# Tuning a nanobody against a BON domain-containing protein

The target was a BON domain-containing protein from Actinomycetes.

Target sequence: MTGYLIRVGGHLDDHWSARLDGFAITRQADGTSTLCGPVRDQAELHGVLAGLRDIGATLVELRRLDTDP

Starting nanobody, numbered sequentially rather than by an antibody scheme: QVQLVESGGGLVQPGGSLRLSCVASGFTDSDLVLPLMGWFRQAPGKEREGLSLISAGRGAGTSYSDSVKGRFTISRDNAKNTVYLQMNSLKPEDTAVYYCVAYGLLSPDLYRYWGQGTQVTVSS

The predicted pose of the binder on its target:
Amino acid sequence: MTGYLIRVGGHLDDHWSARLDGFAITRQADGTSTLCGPVRDQAELHGVLAGLRDIGATLVELRRLDTDP
Amino acid sequence: QVQLVESGGGLVQPGGSLRLSCVASGFTDSDLVLPLMGWFRQAPGKEREGLSLISAGRGAGTSYSDSVKGRFTISRDNAKNTVYLQMNSLKPEDTAVYYCVAYGLLSPDLYRYWGQGTQVTVSS
């Protein structure tokens, strides 16, 4: 079980792809959007990224959130 | 600084249930959000083990470790910045200190917060 942070260019509407429903989307003042949520495996991660690509989102950052203290 | 306070721990017999709560407070910036919260535990002499994560997102995305899947349920109340862990079918091996975790976002910075822990003991 792993958390991820994904930052994209532009602001994402709450009505797009159900694939992102499991992520919290925060619109940033700089015009980017940050997606944060749990990812069960690599296939799910790549599915999320493909969904972002399909709507034309520019990937700015992808971070794995480590669970270490 | 954000503080996480766990509650609901205690002594319970095998097969019993407990519900843990964790409240986040102490926000100094109204733009700080908590997109991801979760639960870890640490038994004596063992490394800290991740149990479950839940997002603030509309679908409330969740994940569980294999050791608790099917027995534990995570939920959250975004308005109260509170996360819960319903623990059913408890076993002696679930005995541990349970810690809340939260990931805070104050763009572009990401912060990780830990609670002080609550003891759960499963014994006859």

All structures and binding effects here are computed rather than measured, so they may be mistaken.

## Trial 1: P35F/L110D

The nanobody's P35, in the CDR1 loop, rested on target C36, while L110 in CDR3 lay against target L5, R63 and L65. With both replaced, the variant came out behind the starting design in the prediction.

F35 reached target C36, G37 and L65, but D110 had no lasting partner and the pose shifted. Putting a charge beside two leucines may have been the costly part.

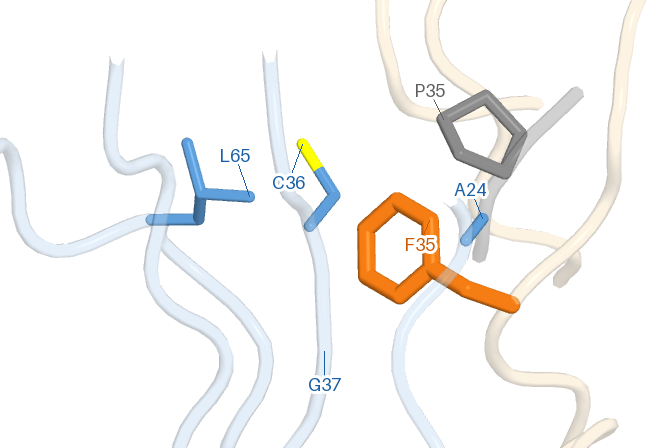
P35F near target A24, C36, G37 and L65, with the old side chain gray, the new one orange and target residues blue. Throughout, dashed lines are the polar contacts of just the one model drawn; the discussion ignores those that don't recur across predictions.

## Trial 2: A56F/G59R

In CDR2, A56 grazed target A24, and G59 shared a backbone hydrogen bond with target D21. The variant was predicted to bind more tightly and became the best design so far.

F56 still only grazed A24, while R59 lay against D21. A positive side chain beside that aspartate plausibly helped, though neither change was tested alone.

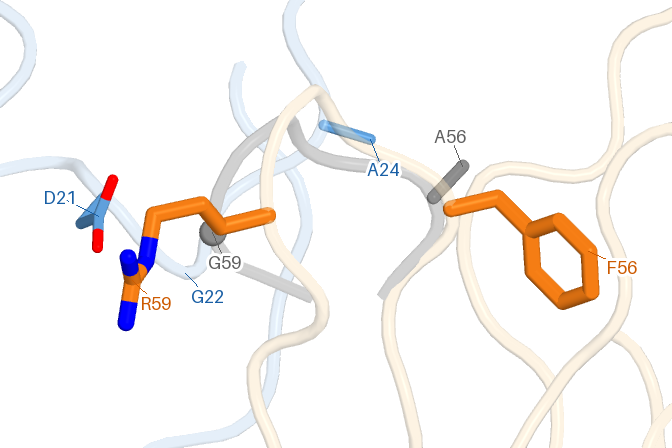
G59R and A56F with target D21, G22 and A24.

## Trial 3: S55D

S55 in CDR2 hydrogen-bonded to the backbone of target G22. Aspartate here was far inferior by the score.

D55 pressed against target F23 and A24 without making that bond. The spot probably suits a small, neutral hydroxyl better than a carboxylate, which is costly to pull out of water.

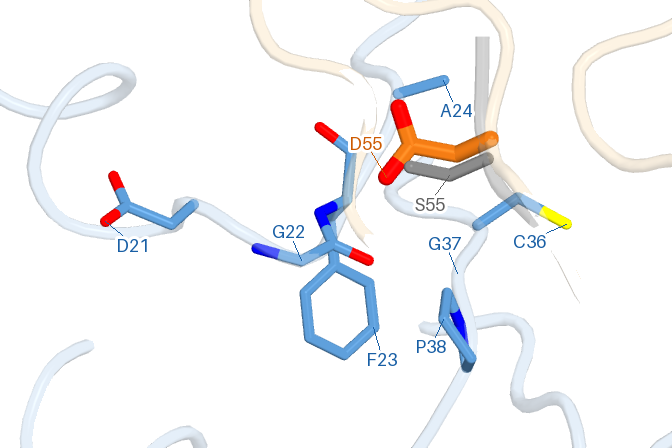
S55D among target G22, F23, A24 and their neighbors.

## Trial 4: S55T/R112K

This trial changed S55, the partner of target G22, along with CDR3's R112, which bonded to the backbone of target D66 and D68. The pair came out far behind in the prediction.

Both new residues kept those hydrogen bonds. T55 also leaned on G22, and the nanobody's L36 lost touch with target G37. Threonine's extra methyl may crowd the site, but the contacts do not explain so large a drop.

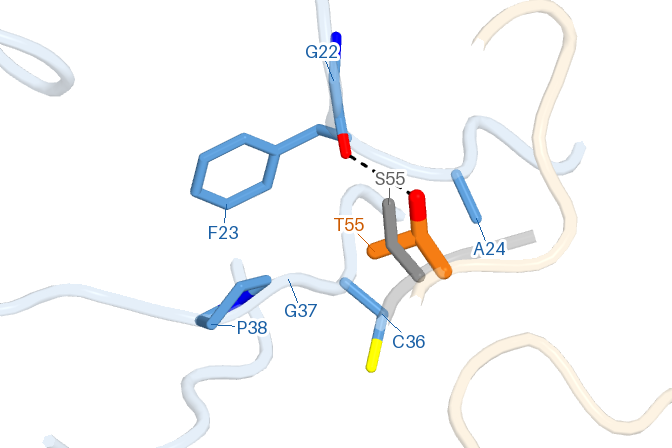
S55T near target G22, F23, A24 and G37.

## Trial 5: L110D

Here CDR3's L110, which lay on target L5, R63 and L65, was changed alone. Predicted binding was weaker.

D110 held no stable contact, and the nanobody's S107 lost its hydrogen bond to target Q28. Despite the nearby arginine, this patch appears to prefer hydrophobic cover to a negative charge.

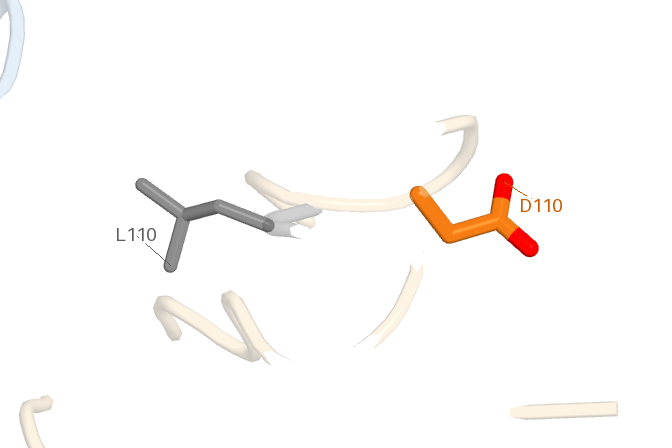
L110D, with the old binder laid onto the new pose and no target residue close enough to draw.

## Trial 6: L36K/Y103D

L36 in CDR1 touched target C36 and G37. Y103 in CDR3 rested on target L65 and bonded to the backbone of target D66. By the score, the double change was far inferior.

No reliable pose emerged, so the new contacts could not be read. Introducing two charges onto largely nonpolar surface is a likely cause.

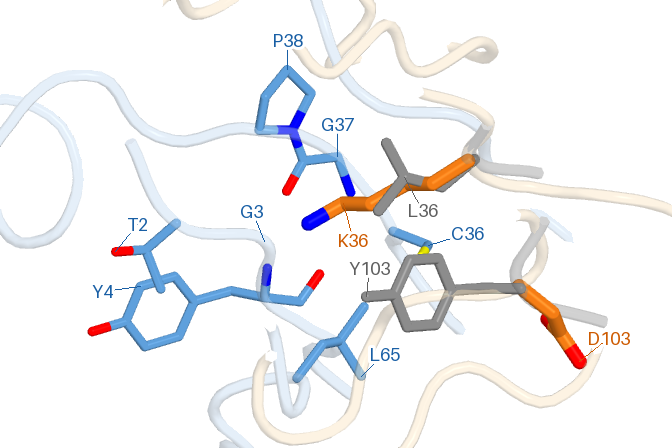
L36K/Y103D laid onto the earlier design's pose, near target C36, G37 and L65.

## Trial 7: L36A/L110E

Two nanobody leucines were replaced: L36, on target C36 and G37, and L110, on target L5, R63 and L65. The result was predicted to bind much more weakly.

A36 only brushed C36, and E110 found no regular partner. The nanobody's Y111 picked up contacts with R63 and L65, apparently too little to make up for the lost hydrophobic packing.

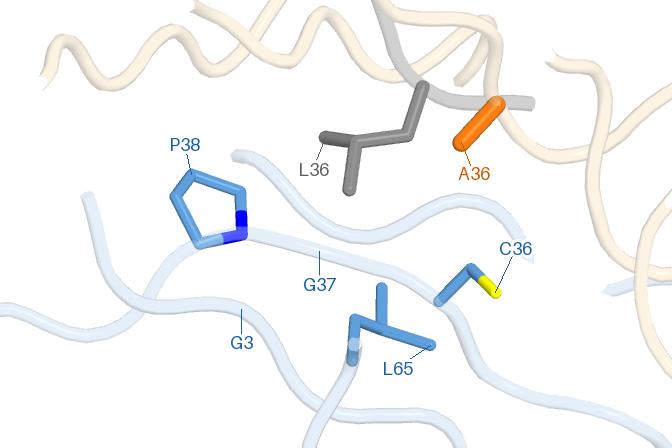
L36A with target C36, G37, P38 and L65.

## Trial 8: F56L/G57A

In CDR2, F56 lightly touched target A24, and G57 skimmed target F23 and A24. The prediction put this variant behind the best design so far.

Both new residues stayed in faint contact, with A57 also brushing target G22. That explains little, though the loop may need glycine's backbone freedom.

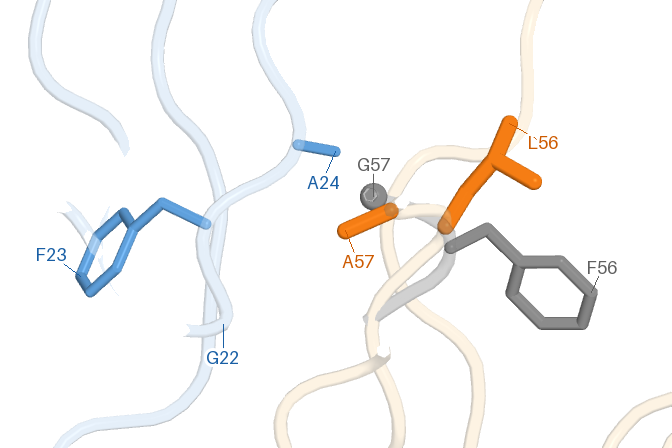
G57A and F56L beside target G22, F23 and A24.

## Trial 9: R59N/L110D

R59 in CDR2 lay against target D21, and L110 in CDR3 covered the patch around target L5 and L65. Changing both was inferior by the score.

N59 hydrogen-bonded to D21, while D110 again sat disengaged. Since L110D was unfavorable alone, it could account for the result, leaving the effect of R59N unclear.

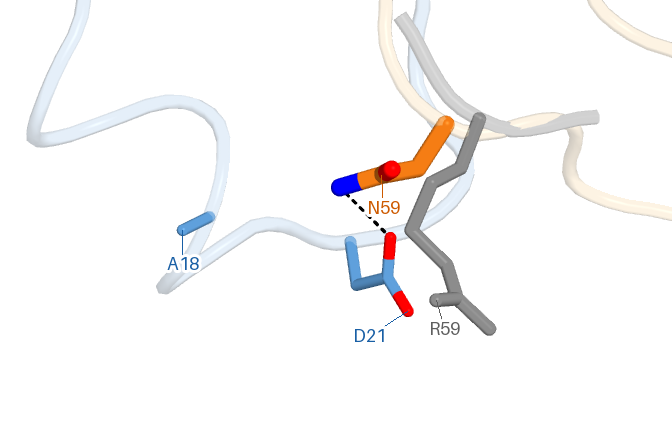
R59N with target A18 and D21.

## Trial 10: V33P/S107G

V33 in CDR1 grazed target T26, while S107 in CDR3 touched and hydrogen-bonded to target Q28. This pair came out ahead in the prediction, and both changes were carried forward.

P33 still grazed T26, and G107 bonded to Q28 through its backbone. Elsewhere, the nanobody's R58 gained contact with target W16 and a bond to the backbone of target D14. Proline restricts a backbone and glycine frees it, so either may have helped the loops settle.

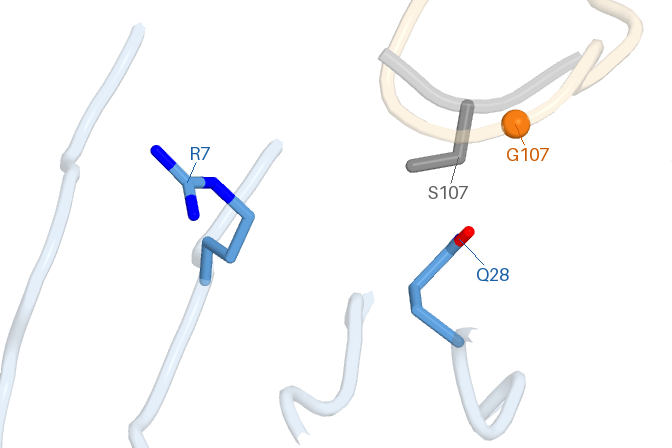
S107G near target R7 and Q28.

## Trial 11: D31G

D31 in CDR1 had no persistent contact with the target. Glycine left predicted binding essentially unchanged and was not kept.

G31 made no lasting contact either, suggesting that this position contributes little.

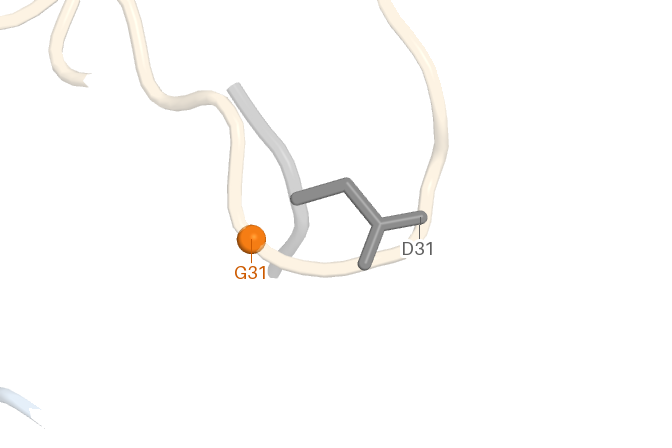
D31G, with no target residue near enough to draw.

## Trial 12: F56V/G61E

Both CDR2 residues made only glancing contact, F56 with target A24 and G61 with target G22 and P38. The variant fell far behind in the prediction.

V56 lost its contact, while E61 lay against target M1, P38 and R40. The nanobody's L53 came off P38, and its R58 let go of target D14 and W16. Making room for glutamate may have disturbed the loop.

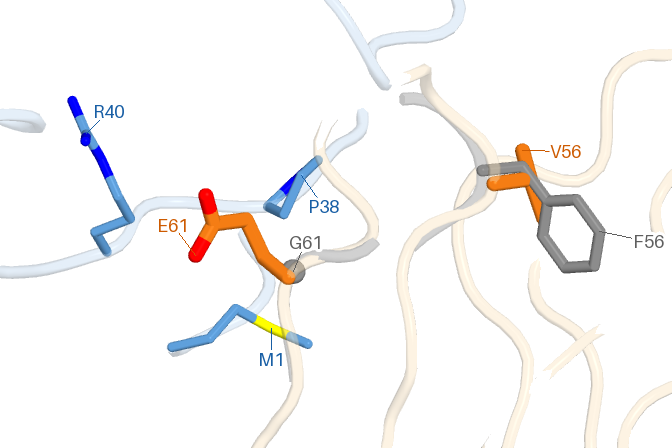
G61E and F56V near target M1, P38 and R40, with the old binder laid onto the new pose.

## Trial 13: G57V/G107Q

G57 in CDR2 skimmed target D21, F23 and A24, and the backbone of G107 in CDR3 bonded to target Q28. Giving both side chains made predicted binding much weaker.

V57 pressed on target G22, F23 and A24, while Q107 touched Q28 and bonded to the backbone of target A29. However, the nanobody's R58 again lost target D14 and W16. The added bulk may have displaced more useful interactions.

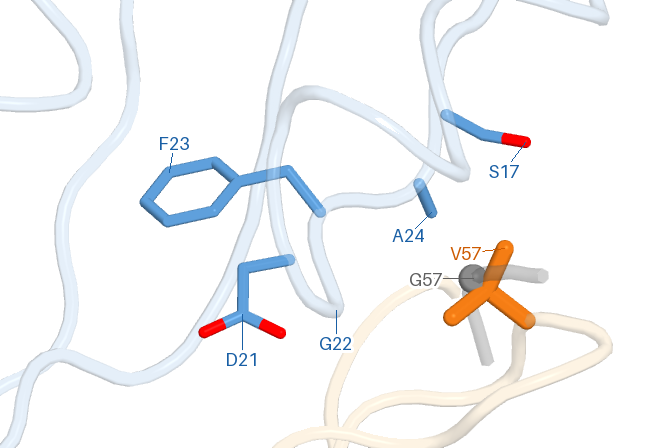
G57V beside target D21, G22, F23 and A24.

## Trial 14: R58W

R58 in CDR2 lay across target W16 and D21, formed a salt bridge with D21, and bonded to the target backbone at D14, W16 and D21. Tryptophan proved far inferior by the score.

W58 kept no stable contact, and neighboring R59 lost its backbone bond to D21. A rigid, neutral ring probably cannot replace a flexible positive chain beside these aspartates.

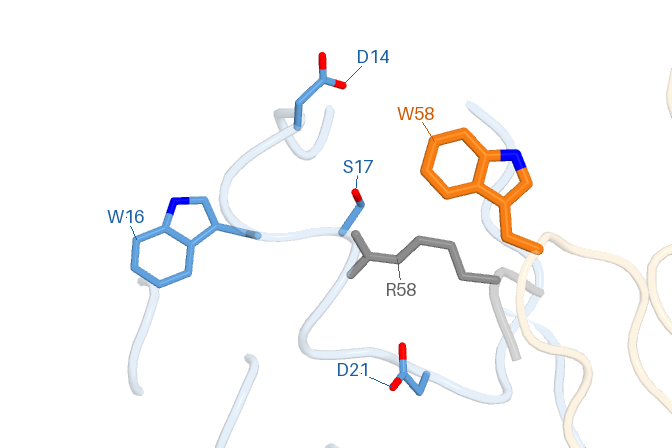
R58W with target D14, W16, S17 and D21.

## Trial 15: L36V

By now, L36 in CDR1 rested only on target G37. The valine variant was predicted to bind more tightly, making it the best design so far.

V36 sat against target C36 and L65. New hydrogen bonds joined the nanobody's S63 to target T2 and its P108 to target R63. A shorter but still branched hydrophobic side chain may let the surfaces fit more closely.

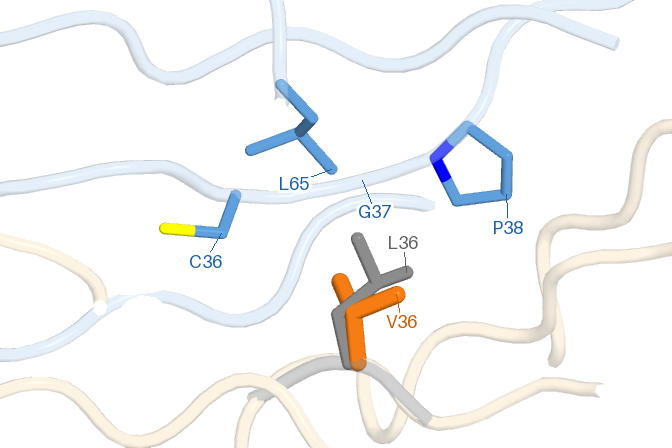
L36V among target C36, G37, P38 and L65.

## Trial 16: R58K

The nanobody's R58 touched target W16 and held target D21 through packing, a backbone bond and a salt bridge. Lysine came out about level in the prediction, and arginine stayed.

K58 preserved the packing and backbone bond without the salt bridge. A long, positive side chain therefore seems sufficient, even without that close pairing.

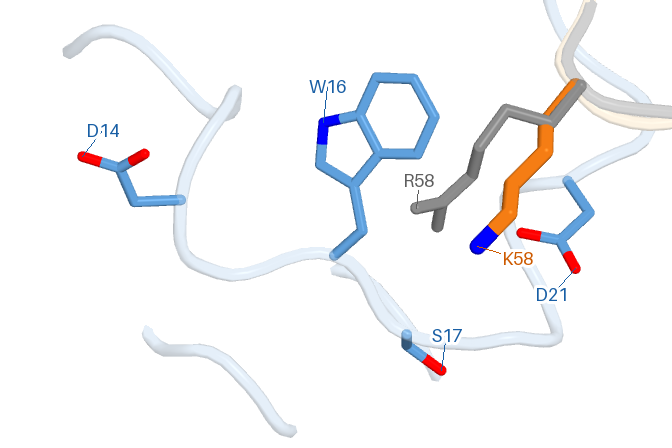
R58K near target D14, W16, S17 and D21.

## Trial 17: P35L/L110Y

P35 in CDR1 touched target C36, and L110 in CDR3 covered target L5, C36 and L65. The score was about the same after both changes, so neither was adopted.

L35 reached target A24 as well as C36. Y110 lay on target L5, R63 and L65 and bonded to the backbone of target D66, while the nanobody's V36 lost L65. An aromatic ring can apparently cover this patch, with gains and losses perhaps canceling.

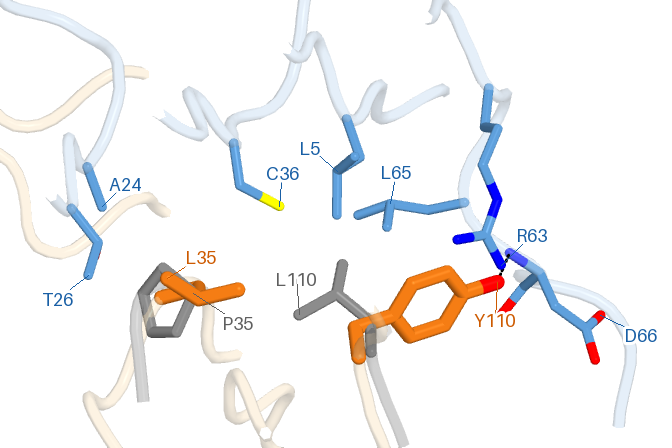
L110Y and P35L with target L5, A24, C36, R63, L65 and D66.

## Trial 18: I54Y/D109Y

I54 in CDR2 brushed target P38, and D109 in CDR3 formed a salt bridge with target R63. With two tyrosines, the nanobody was predicted to bind far more weakly.

Neither ring found a lasting partner, and the nanobody's P108 also lost its backbone bond to R63. Releasing that arginine is a plausible cause, though I54Y may share the blame.

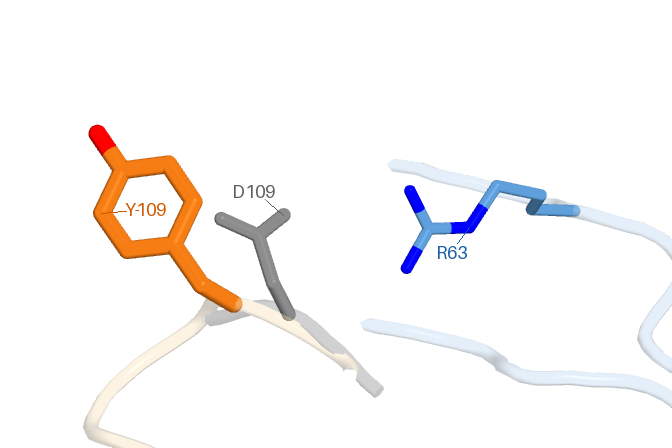
D109Y beside target R63.

## Trial 19: R58Q

Glutamine replaced CDR2's R58, which engaged target W16 and D21. It came out behind in the prediction.

Q58 merely grazed target S17. Alongside the lysine and tryptophan results, this suggests that positive charge helps hold the side chain against this acidic region.

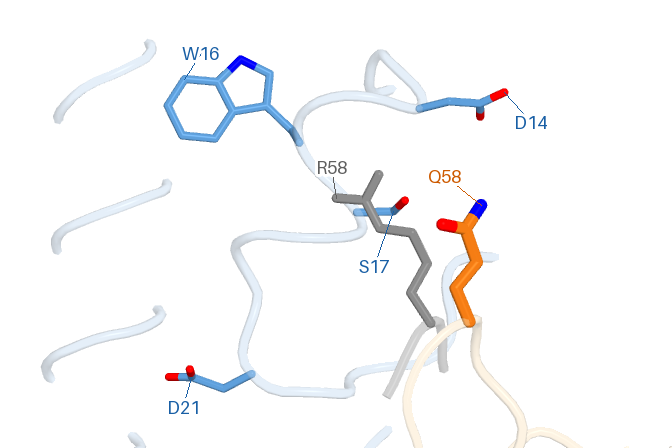
R58Q with target D14, W16, S17 and D21.

## What this target wants from a binder

The best design overall came from trial 15 and carried V33P/L36V/A56F/G59R/S107G. It finished far ahead of the start in the prediction, with a confidently modelled interface.

Final sequence: QVQLVESGGGLVQPGGSLRLSCVASGFTDSDLPLPVMGWFRQAPGKEREGLSLISFGRRAGTSYSDSVKGRFTISRDNAKNTVYLQMNSLKPEDTAVYYCVAYGLLGPDLYRYWGQGTQVTVSS

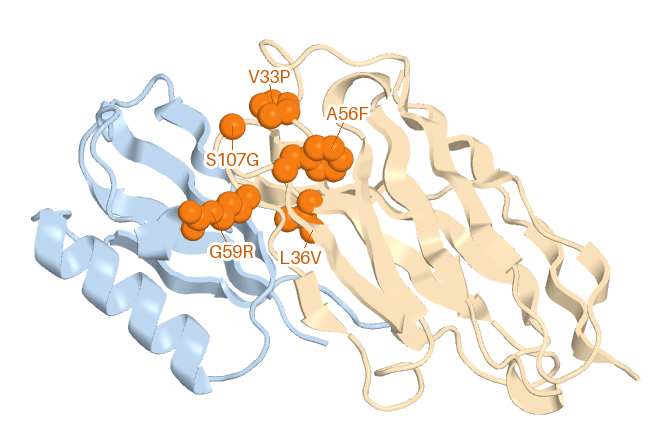
The whole final complex, with the target pale blue, the binder pale orange and side chains that differ from the start as orange spheres.

In CDR2, the predictions favor a long, positive side chain at position 58, against target W16 and D21, and serine at 55, bonded to the backbone of target G22. Arginine at 59 also pairs with D21, although its benefit was seen only together with F56.

Across target L5, C36 and L65, they favor hydrophobic cover: valine at nanobody position 36 and leucine at 110, where tyrosine was tolerated alongside P35L. Polar CDR3 contacts surround this patch in the best model, with G107 meeting target Q28, P108 and D109 holding target R63, and Y103 and R112 engaging target D66.

The predictions argue against aspartate at nanobody positions 55 or 110 and against removing the positive charge at 58. Paired changes suggest, less firmly, avoiding charges at 36 and 103, the loss of D109, and larger residues in place of the glycines at 57, 61 and 107, even when they add contacts.